The target is a CoA-binding protein from Balneolaceae, and the sequence shown may be just one domain of it. The binder is a helical minibinder of 66 residues.

Target sequence: MSELKKAALAFLSNQNIAVVGVSSKGDTAANFIYKKLRTSGYRVFPVNPNADIVEGDKCYKSLTSLSGIIDGVVIGTHPDVTPQIIRECAEINVGQVWIHRSIGQGSYHPAAIELAKELNISLIPGGCPLMFNEPVDFGHKCLRWFLMRSKKEKTPIGFHLK

Starting binder: DDELMKLLVEDSEDVMELAMKGNKDKAKDLGMKKYLKRMKEAKKKGDKEAEKKTKVFYFPLMLHIN

Predicted complex (target, then binder):
């Protein structure tokens, strides 16, 4: 079992997950991640400072509103915002973060690796939760296969394999 | 399923390379062209499984070019 798969399963063992970057327009990867996790029985919290309602649910303006409530964060924003989101995770004591990145840059920022190390955050710096949250559809199986062949940064940091 | 997965991924490697280089609009345009071509081929052969798999591959592919 790959290190990425082990870290993905560990992250997905959390019940309370925030998804940052969910759009009120409903056509982003973050929206699909949010909906799939919601349907799978997770307690999910959409975060977007510019929206009141996303995917029919209350949207939170920031992670600070979720302090003490969430266990993990999926980052689906523009990559320039990713370092600040990681700092916010540290501020509210969320220790597990997944940066969405599949084909392009996604939400990945080069500073994310060292920042997570400095803040003692367990980080998955690539891939997508939909590639590992069973049942996995054919399209996400294909994208997972491509990801595992690619040289994109996806090596987990700080996950202790349980 | 492994054979079709390999075909679709390999056929779309140029789309993926454009996206990786930051040419997102060109990647989406090429991806749509390949989708339509693959669908037309599957329909001509009457291959319903290929039609279904082509749809479920290209929609997430296009979504993930961001």
């Amino acid at each position: 079992m790959s290190e990425l798969k082990k870290a993905a399963l560990a992250f997905l063992s959390n019940q309370n997950i925030a998804v940052v970057g969910v759009s009120s327009k409903g056509d982003t990867a973050a929206n699909f991640i949010y909906k799939k996790l919601r349907t799978s029985g997770y307690r999910v919290f959409p975060v977007n400072p510019n929206a009141d309602i996303v995917e029919g649910d209350k949207c939170y303006k920031s992670l600070t509103s979720l302090s003490g409530i969430i266990d993990g964060v999926v980052i689906g924003t523009h990559p320039d915002v990713t370092p600040q989101i990681i700092r916010e995770c540290a501020e509210i004591n969320v220790g597990q973060v997944w940066i969405h990145r599949s084909i392009g840059q996604g939400s990945y920022h080069p500073a994310a690796i060292e920042l997570a190390k400095e803040l003692n955050i367990s980080l998955i710096p690539g891939g997508c939760p939909l590639m590992f949250n069973e049942p996995v559809d054919f399209g996400h199986k294909c994208l997972r296969w491509f990801l595992m062949r690619s040289k994109k940064e996806k090596t987990p940091i700080g996950f202790h394999l349980k | 399923d492994d054979e079709l997965m390999k075909l679709l991924v390999e056929d779309s490697e140029d789309v993926m390379e454009l996206a990786m280089k930051g040419n997102k609009d060109k990647a989406k345009d090429l991806g749509m062209k390949k989708y339509l071509k693959r669908m037309k081929e599957a329909k001509k052969k009457g291959d319903k499984e290929a039609e279904k798999k082509t749809k479920v591959f290209y929609f997430p592919l296009m979504l993930h070019i961001n």

The target's site centers on a helix bearing Phe138, Gly139, His140, Cys142, Leu143, Trp145, Phe146 and Arg149. Nearby lie a loop with His100, Ser102 and Ile103, and a patch formed by Thr28, Ala29 and Phe32. The binder meets these surfaces with its first and third helices.

Nothing here was measured in a lab: the structures and the effects of mutations are all computer predictions. Each variant mutates one binder residue and is compared with the working design, the best so far, which is initially the starting binder.

## Variant 1: Phe57Leu

Q: Phe57, in the binder's third helix, rests against target Phe138 and Cys142. What does Phe57Leu do?

A: It is predicted to destabilize the complex greatly, and the binder can no longer be placed reliably. Leucine is hydrophobic too, but probably cannot replace the broad aromatic ring against Phe138. Phe57 stays.

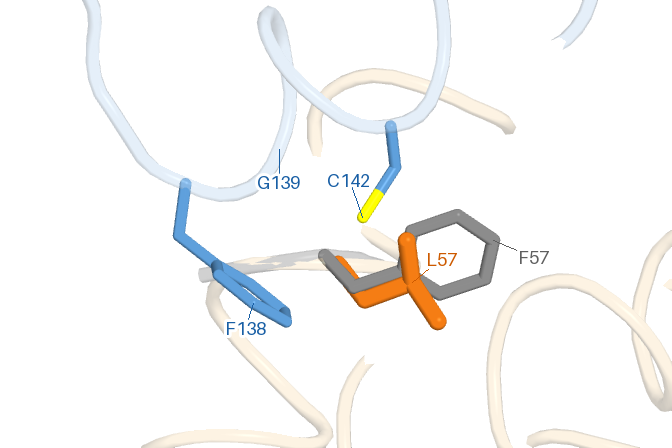
Phe57Leu beside target Phe138, Gly139 and Cys142, with the old side chain gray, the new one orange and target residues blue. Dashes in these pictures mark polar contacts in a single prediction; only those that persist from model to model count as bonds in the text.

## Variant 2: Leu61Val

Q: Leu61, in the same helix, only grazes target Ile103 and Leu143. How does Leu61Val fare?

A: The predicted loss is large, with no dependable binding arrangement, so Leu61 remains. Such light contacts do not explain this. Leucine may support the binder's own fold, which the shorter, β-branched valine could disturb.

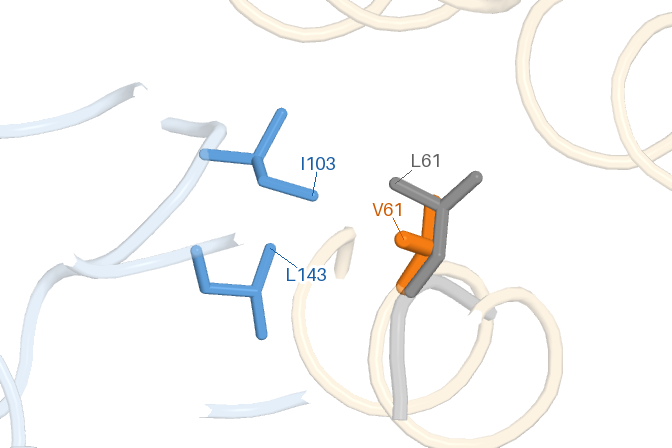
Leu61Val near target Ile103 and Leu143.

## Variant 3: Leu63Glu

Q: Leu63, near the end of the third helix, covers target Thr28, Ala29 and Phe32. What follows from Leu63Glu?

A: Computed binding goes down sharply, and the binder's position becomes uncertain. A charged carboxylate is likely a poor partner for this mostly nonpolar patch. Leu63 is kept.

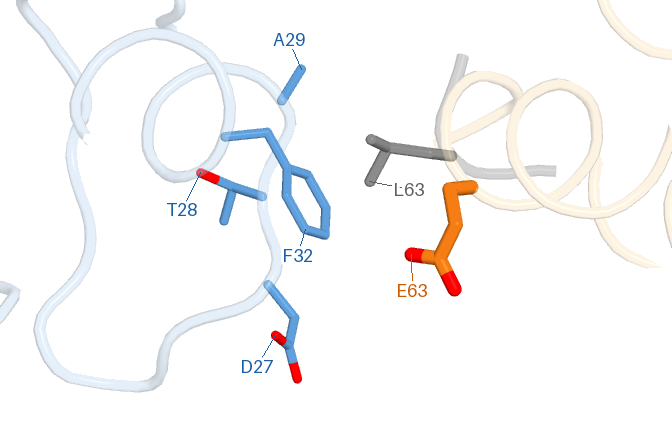
Leu63Glu with target Asp27, Thr28, Ala29 and Phe32.

## Variant 4: Val56Tyr

Q: Val56, in the third helix, lies against target Phe138. What is the effect of Val56Tyr?

A: Predicted binding is stronger, and Tyr56 enters the working design. It keeps the Phe138 contact, and its backbone forms a hydrogen bond with the backbone of target Gly139. Since that bond does not involve the tyrosine ring, the benefit may come from how the helix settles against the target.

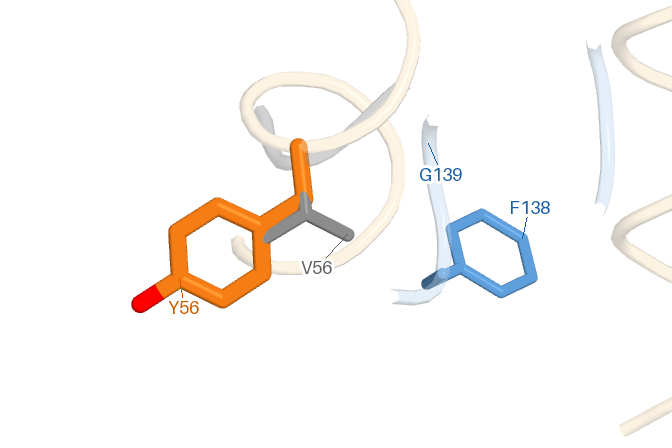
Val56Tyr beside target Phe138 and Gly139.

## Variant 5: Pro60Val

Q: Pro60 sits within the third helix, against target Gly139 and His140. How does Pro60Val compare?

A: It brings a large predicted gain and is carried forward. Val60 keeps those contacts and also reaches target Leu143. Elsewhere, binder Leu4 now meets target Phe138, while Tyr56 loses its backbone hydrogen bond. Valine probably fills the nonpolar space better, and it restores the backbone NH that proline lacks, which may steady the helix.

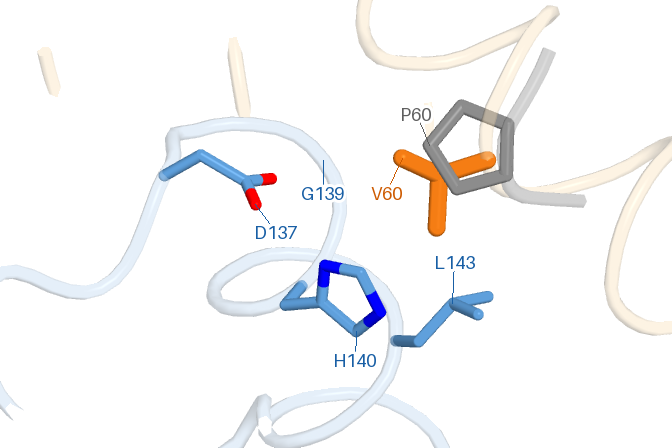
Pro60Val with target Asp137, Gly139, His140 and Leu143.

## Variant 6: Glu17Gln

Q: Glu17, in the first helix, makes no lasting contact with the target. What does Glu17Gln do?

A: Computed binding is about the same, so the working design keeps Glu17. Glutamine finds no steady partner either, and binder Lys6 loses contact with target Trp145. The charge at position 17 appears to matter little.

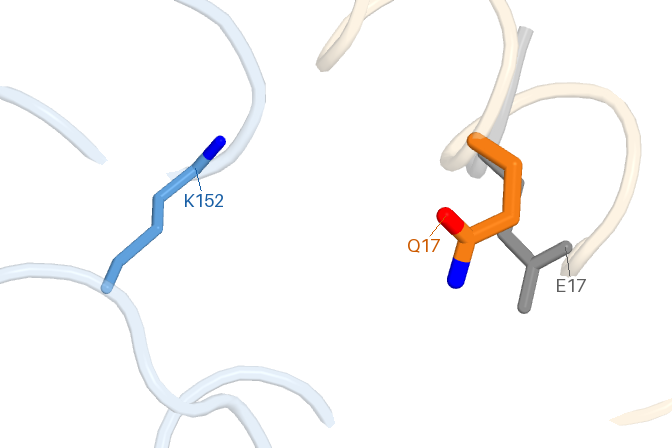
Glu17Gln shown with target Lys152.

## Variant 7: Leu63Ile

Q: Leu63 still lies over target Thr28, Ala29 and Phe32. What happens with Leu63Ile?

A: There is no clear predicted change, and Leu63 stays. Isoleucine retains Ala29 and Phe32 but gives up Thr28. Taken with the glutamate variant, this suggests that nonpolar character matters more here than exact shape.

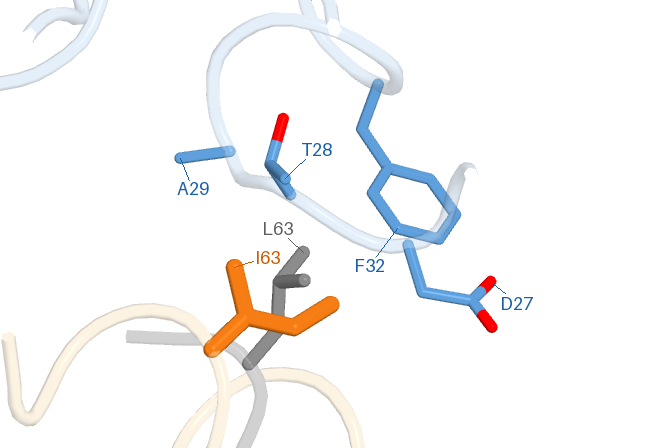
Leu63Ile with target Asp27, Thr28, Ala29 and Phe32.

## Variant 8: Met20Ile

Q: In the working design, Met20 of the first helix touches target Ile103. How does Met20Ile fare?

A: Predicted binding holds level, and the mutation is not adopted. Ile20 contacts target Ile103 and Phe146 and makes a backbone-to-backbone hydrogen bond with Ile103, but binder Phe57 loses target Phe138. These changes may offset each other.

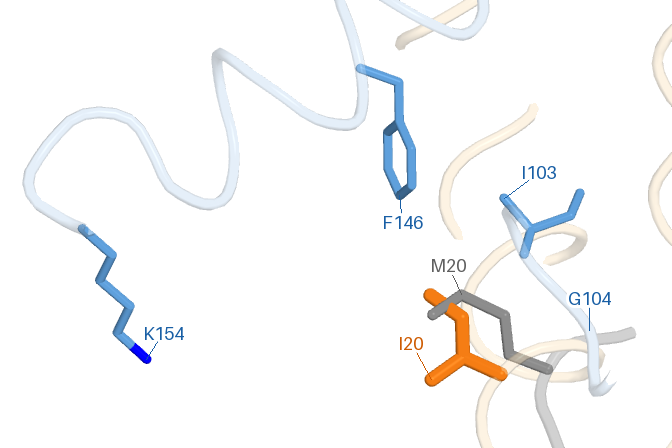
Met20Ile near target Ile103, Gly104 and Phe146.

## Variant 9: Asp1Tyr

Q: Asp1, at the binder's N-terminal tip, just brushes target Phe138. What follows from Asp1Tyr?

A: Predicted binding is weaker, so Asp1 remains. Tyrosine makes only the same faint contact, while binder Phe57 loses Phe138. That loss also occurred without penalty in Met20Ile, so it is an incomplete explanation. Aspartate may help by stabilizing the start of the first helix.

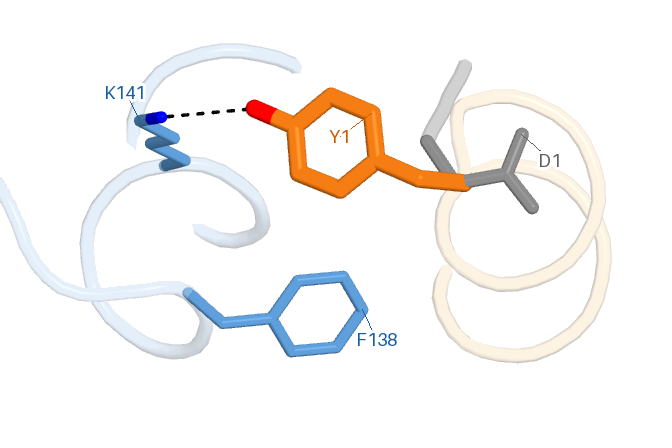
Asp1Tyr near target Phe138 and Lys141.

## Variant 10: Tyr56Ser

Q: With Val60 in place, Tyr56 has only a glancing contact with target Gly139. What does Tyr56Ser do?

A: It is predicted to stabilize the complex, and Ser56 joins Val60 in the working design. Serine forms a hydrogen bond to the Gly139 backbone, which a small hydroxyl side chain can approach closely. Both gains at position 56 came with a hydrogen bond to Gly139, suggesting that this link matters more than bulk.

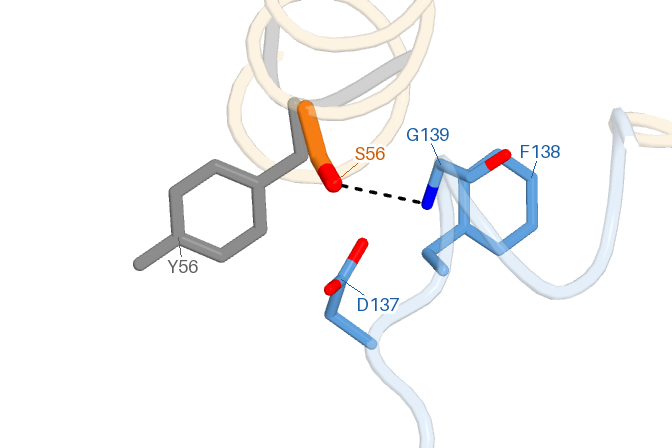
Tyr56Ser with target Asp137, Phe138 and Gly139.

## Variant 11: Met16Ile

Q: Met16, in the first helix, nestles against target Ile103 and Phe146. How does Met16Ile compare?

A: The mutation is neutral in the prediction, and Met16 is retained. Isoleucine touches the same residues, so a branched hydrophobic side chain seems to serve as well as a flexible one.

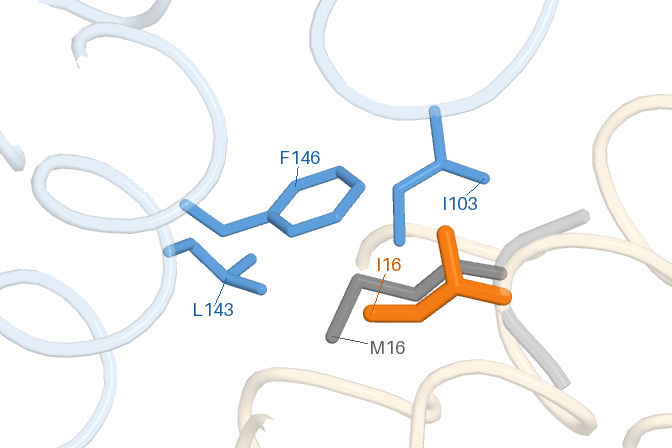
Met16Ile with target Ile103, Leu143 and Phe146.

## Variant 12: Glu13Leu

Q: Glu13, in the first helix, forms a salt bridge with target Arg149. What is the effect of Glu13Leu?

A: Computed binding hardly moves, and Glu13 stays. Leucine gives up the salt bridge and leans on target Phe146 instead. Either the nonpolar contact compensates, or the charge pair contributes little.

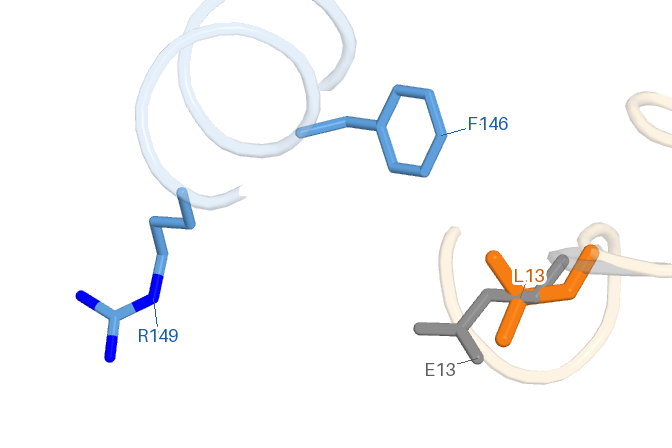
Glu13Leu beside target Phe146 and Arg149.

## Variant 13: Leu8Val

Q: Leu8, in the first helix, presses against target Phe138. What happens with Leu8Val?

A: Neither a gain nor a loss is predicted, so Leu8 is kept. Valine still reaches Phe138, which probably explains why the shorter side chain suffices.

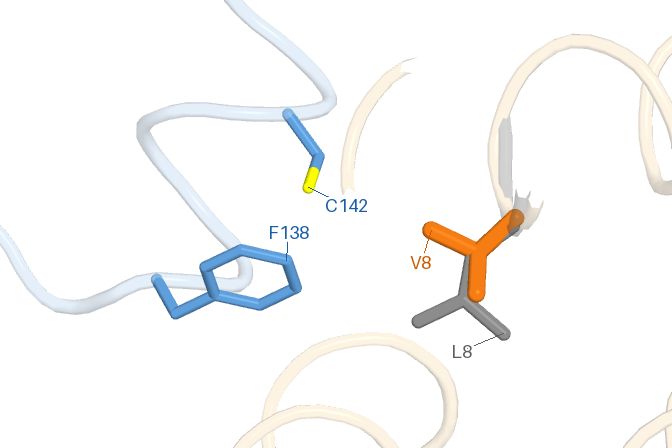
Leu8Val near target Phe138 and Cys142.

## Variant 14: Asp2Met

Q: Asp2, in the short N-terminal loop, skims target Phe138. How does Asp2Met fare?

A: Predicted binding is essentially unchanged, and Asp2 remains. Methionine makes no persistent target contact, so its hydrophobic surface apparently goes unused.

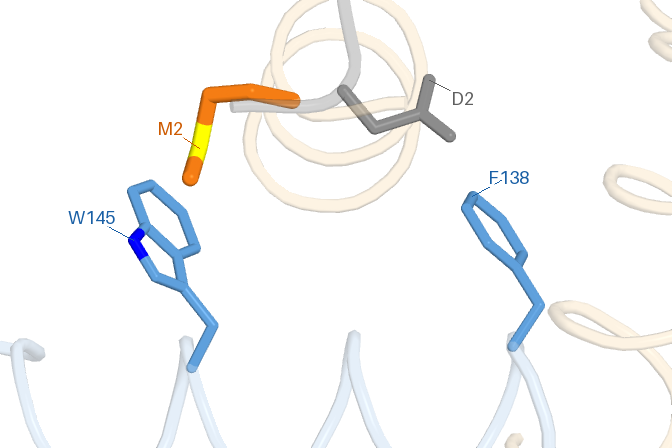
Asp2Met shown with target Phe138 and Trp145.

## Variant 15: Met16Phe

Q: Met16 continues to contact target Ile103 and Phe146. What does Met16Phe do?

A: Computed binding stays about level, leaving Met16 in place. The ring keeps both contacts and adds target Leu143. With methionine, isoleucine and phenylalanine faring alike, this position seems to accept varied hydrophobic shapes without rewarding extra size.

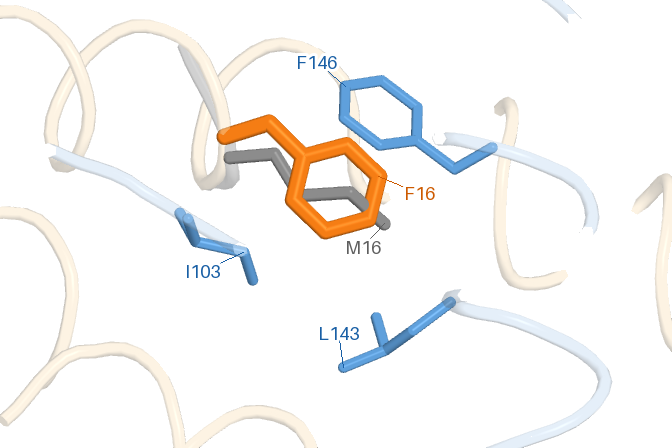
Met16Phe with target Ile103, Leu143 and Phe146.

## Variant 16: His64Tyr

Q: His64, in the third helix, hydrogen-bonds with target His100, Ser102 and His140, and also contacts target Ile103, Cys128 and Leu143. What follows from His64Tyr?

A: The predicted loss is large, and His64 stays. The binder shifts, bringing Tyr64 and binder Phe57, Val60 and Leu61 against target Phe146. Binder Leu8 leaves target Phe138, and binder Val9 leaves target Cys142 and Phe146. Histidine's compact ring can both donate and accept hydrogen bonds, and the longer tyrosine probably cannot fit the pocket or reproduce that network.

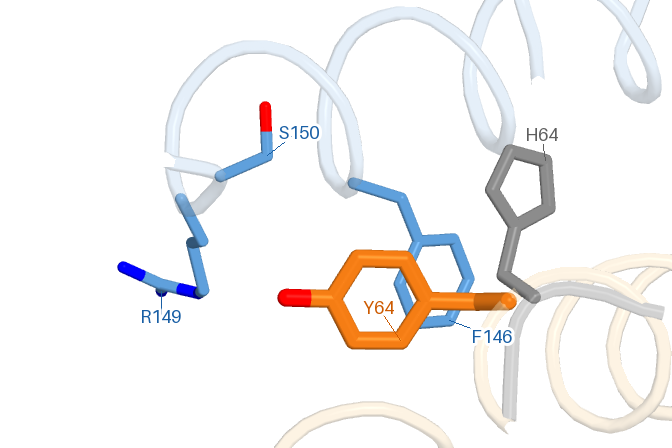
His64Tyr with target Phe146, Arg149 and Ser150, the old binder laid onto the new pose.

## Variant 17: Met20Ile

Q: In the working design with Ser56, Met20 touches both target Ile103 and Phe146. How does Met20Ile compare in this setting?

A: Again the prediction shows no real change, and Met20 is kept. This time isoleucine contacts only Ile103. Both residues maintain that contact in both settings, while reaching Phe146 from here appears optional.

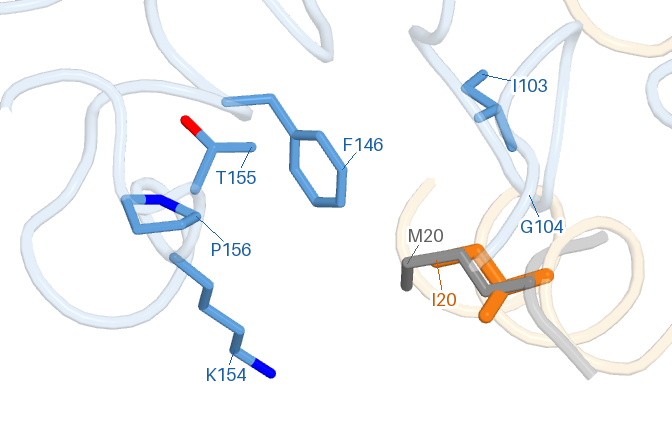
Met20Ile near target Ile103, Gly104 and Phe146.

## Variant 18: Leu4Ile

Q: Leu4, early in the first helix, now touches target Phe138 only lightly. What is the effect of Leu4Ile?

A: Predicted binding is much as before, so Leu4 remains. Isoleucine sits more firmly against Phe138, but several binder residues already surround that ring, and further contact may add little.

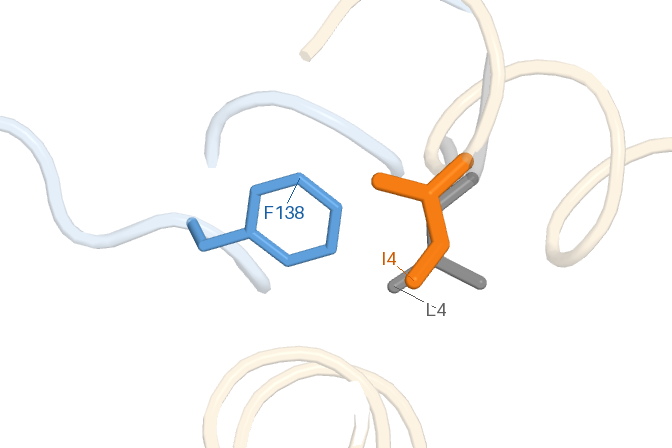
Leu4Ile beside target Phe138.

## Variant 19: Phe59Met

Q: Phe59, in the third helix, rests on target Phe32. What happens with Phe59Met?

A: Computed binding shows little difference, and Phe59 stays. Methionine has no steady contact with the target, suggesting that this aromatic pairing is dispensable, perhaps because binder Leu63 also covers Phe32.

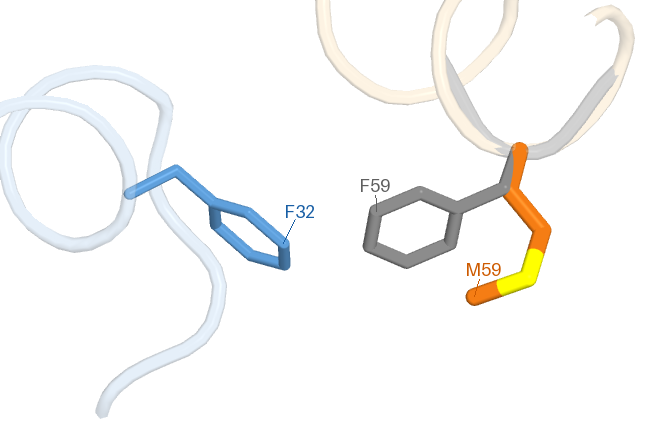
Phe59Met beside target Phe32.

## What this target wants

The best design overall differs from the start by Val56Ser, reached by way of tyrosine, and Pro60Val. Its interface is modelled with confidence, and its predicted binding is much stronger than the starting binder's.

Final binder: DDELMKLLVEDSEDVMELAMKGNKDKAKDLGMKKYLKRMKEAKKKGDKEAEKKTKSFYFVLMLHIN

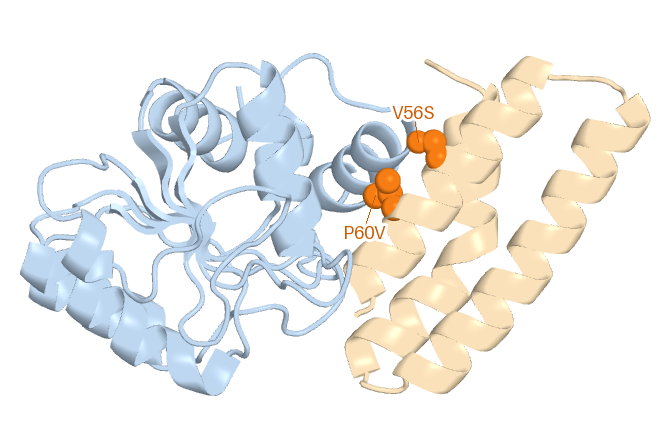
The whole final complex, with the target pale blue, the binder pale orange and the side chains changed from the start as orange spheres.

The predictions favor a binder anchored by its third helix. Position 56 does best with a small serine that hydrogen-bonds to the backbone of target Gly139. Position 57 prefers an aromatic ring against target Phe138 and Cys142, and position 60 a compact hydrophobic valine over target Gly139, His140 and Leu143. Position 61 prefers leucine despite its light contact. Position 63 takes leucine or isoleucine against target Ala29 and Phe32, and position 64 favors histidine among target His100, Ser102 and His140.

The first helix supplies more forgiving hydrophobic cover. Binder Met5 and Val9, which were not varied, lie against target Cys142 and Trp145. Positions 4, 8, 16 and 20 accept the other nonpolar residues tried, and the salt bridge from binder Glu13 can be traded for a nonpolar contact.

The predictions argue against leucine at binder position 57, proline at 60, valine at 61, a negative charge at 63, and tyrosine at 64 or at the N-terminal tip.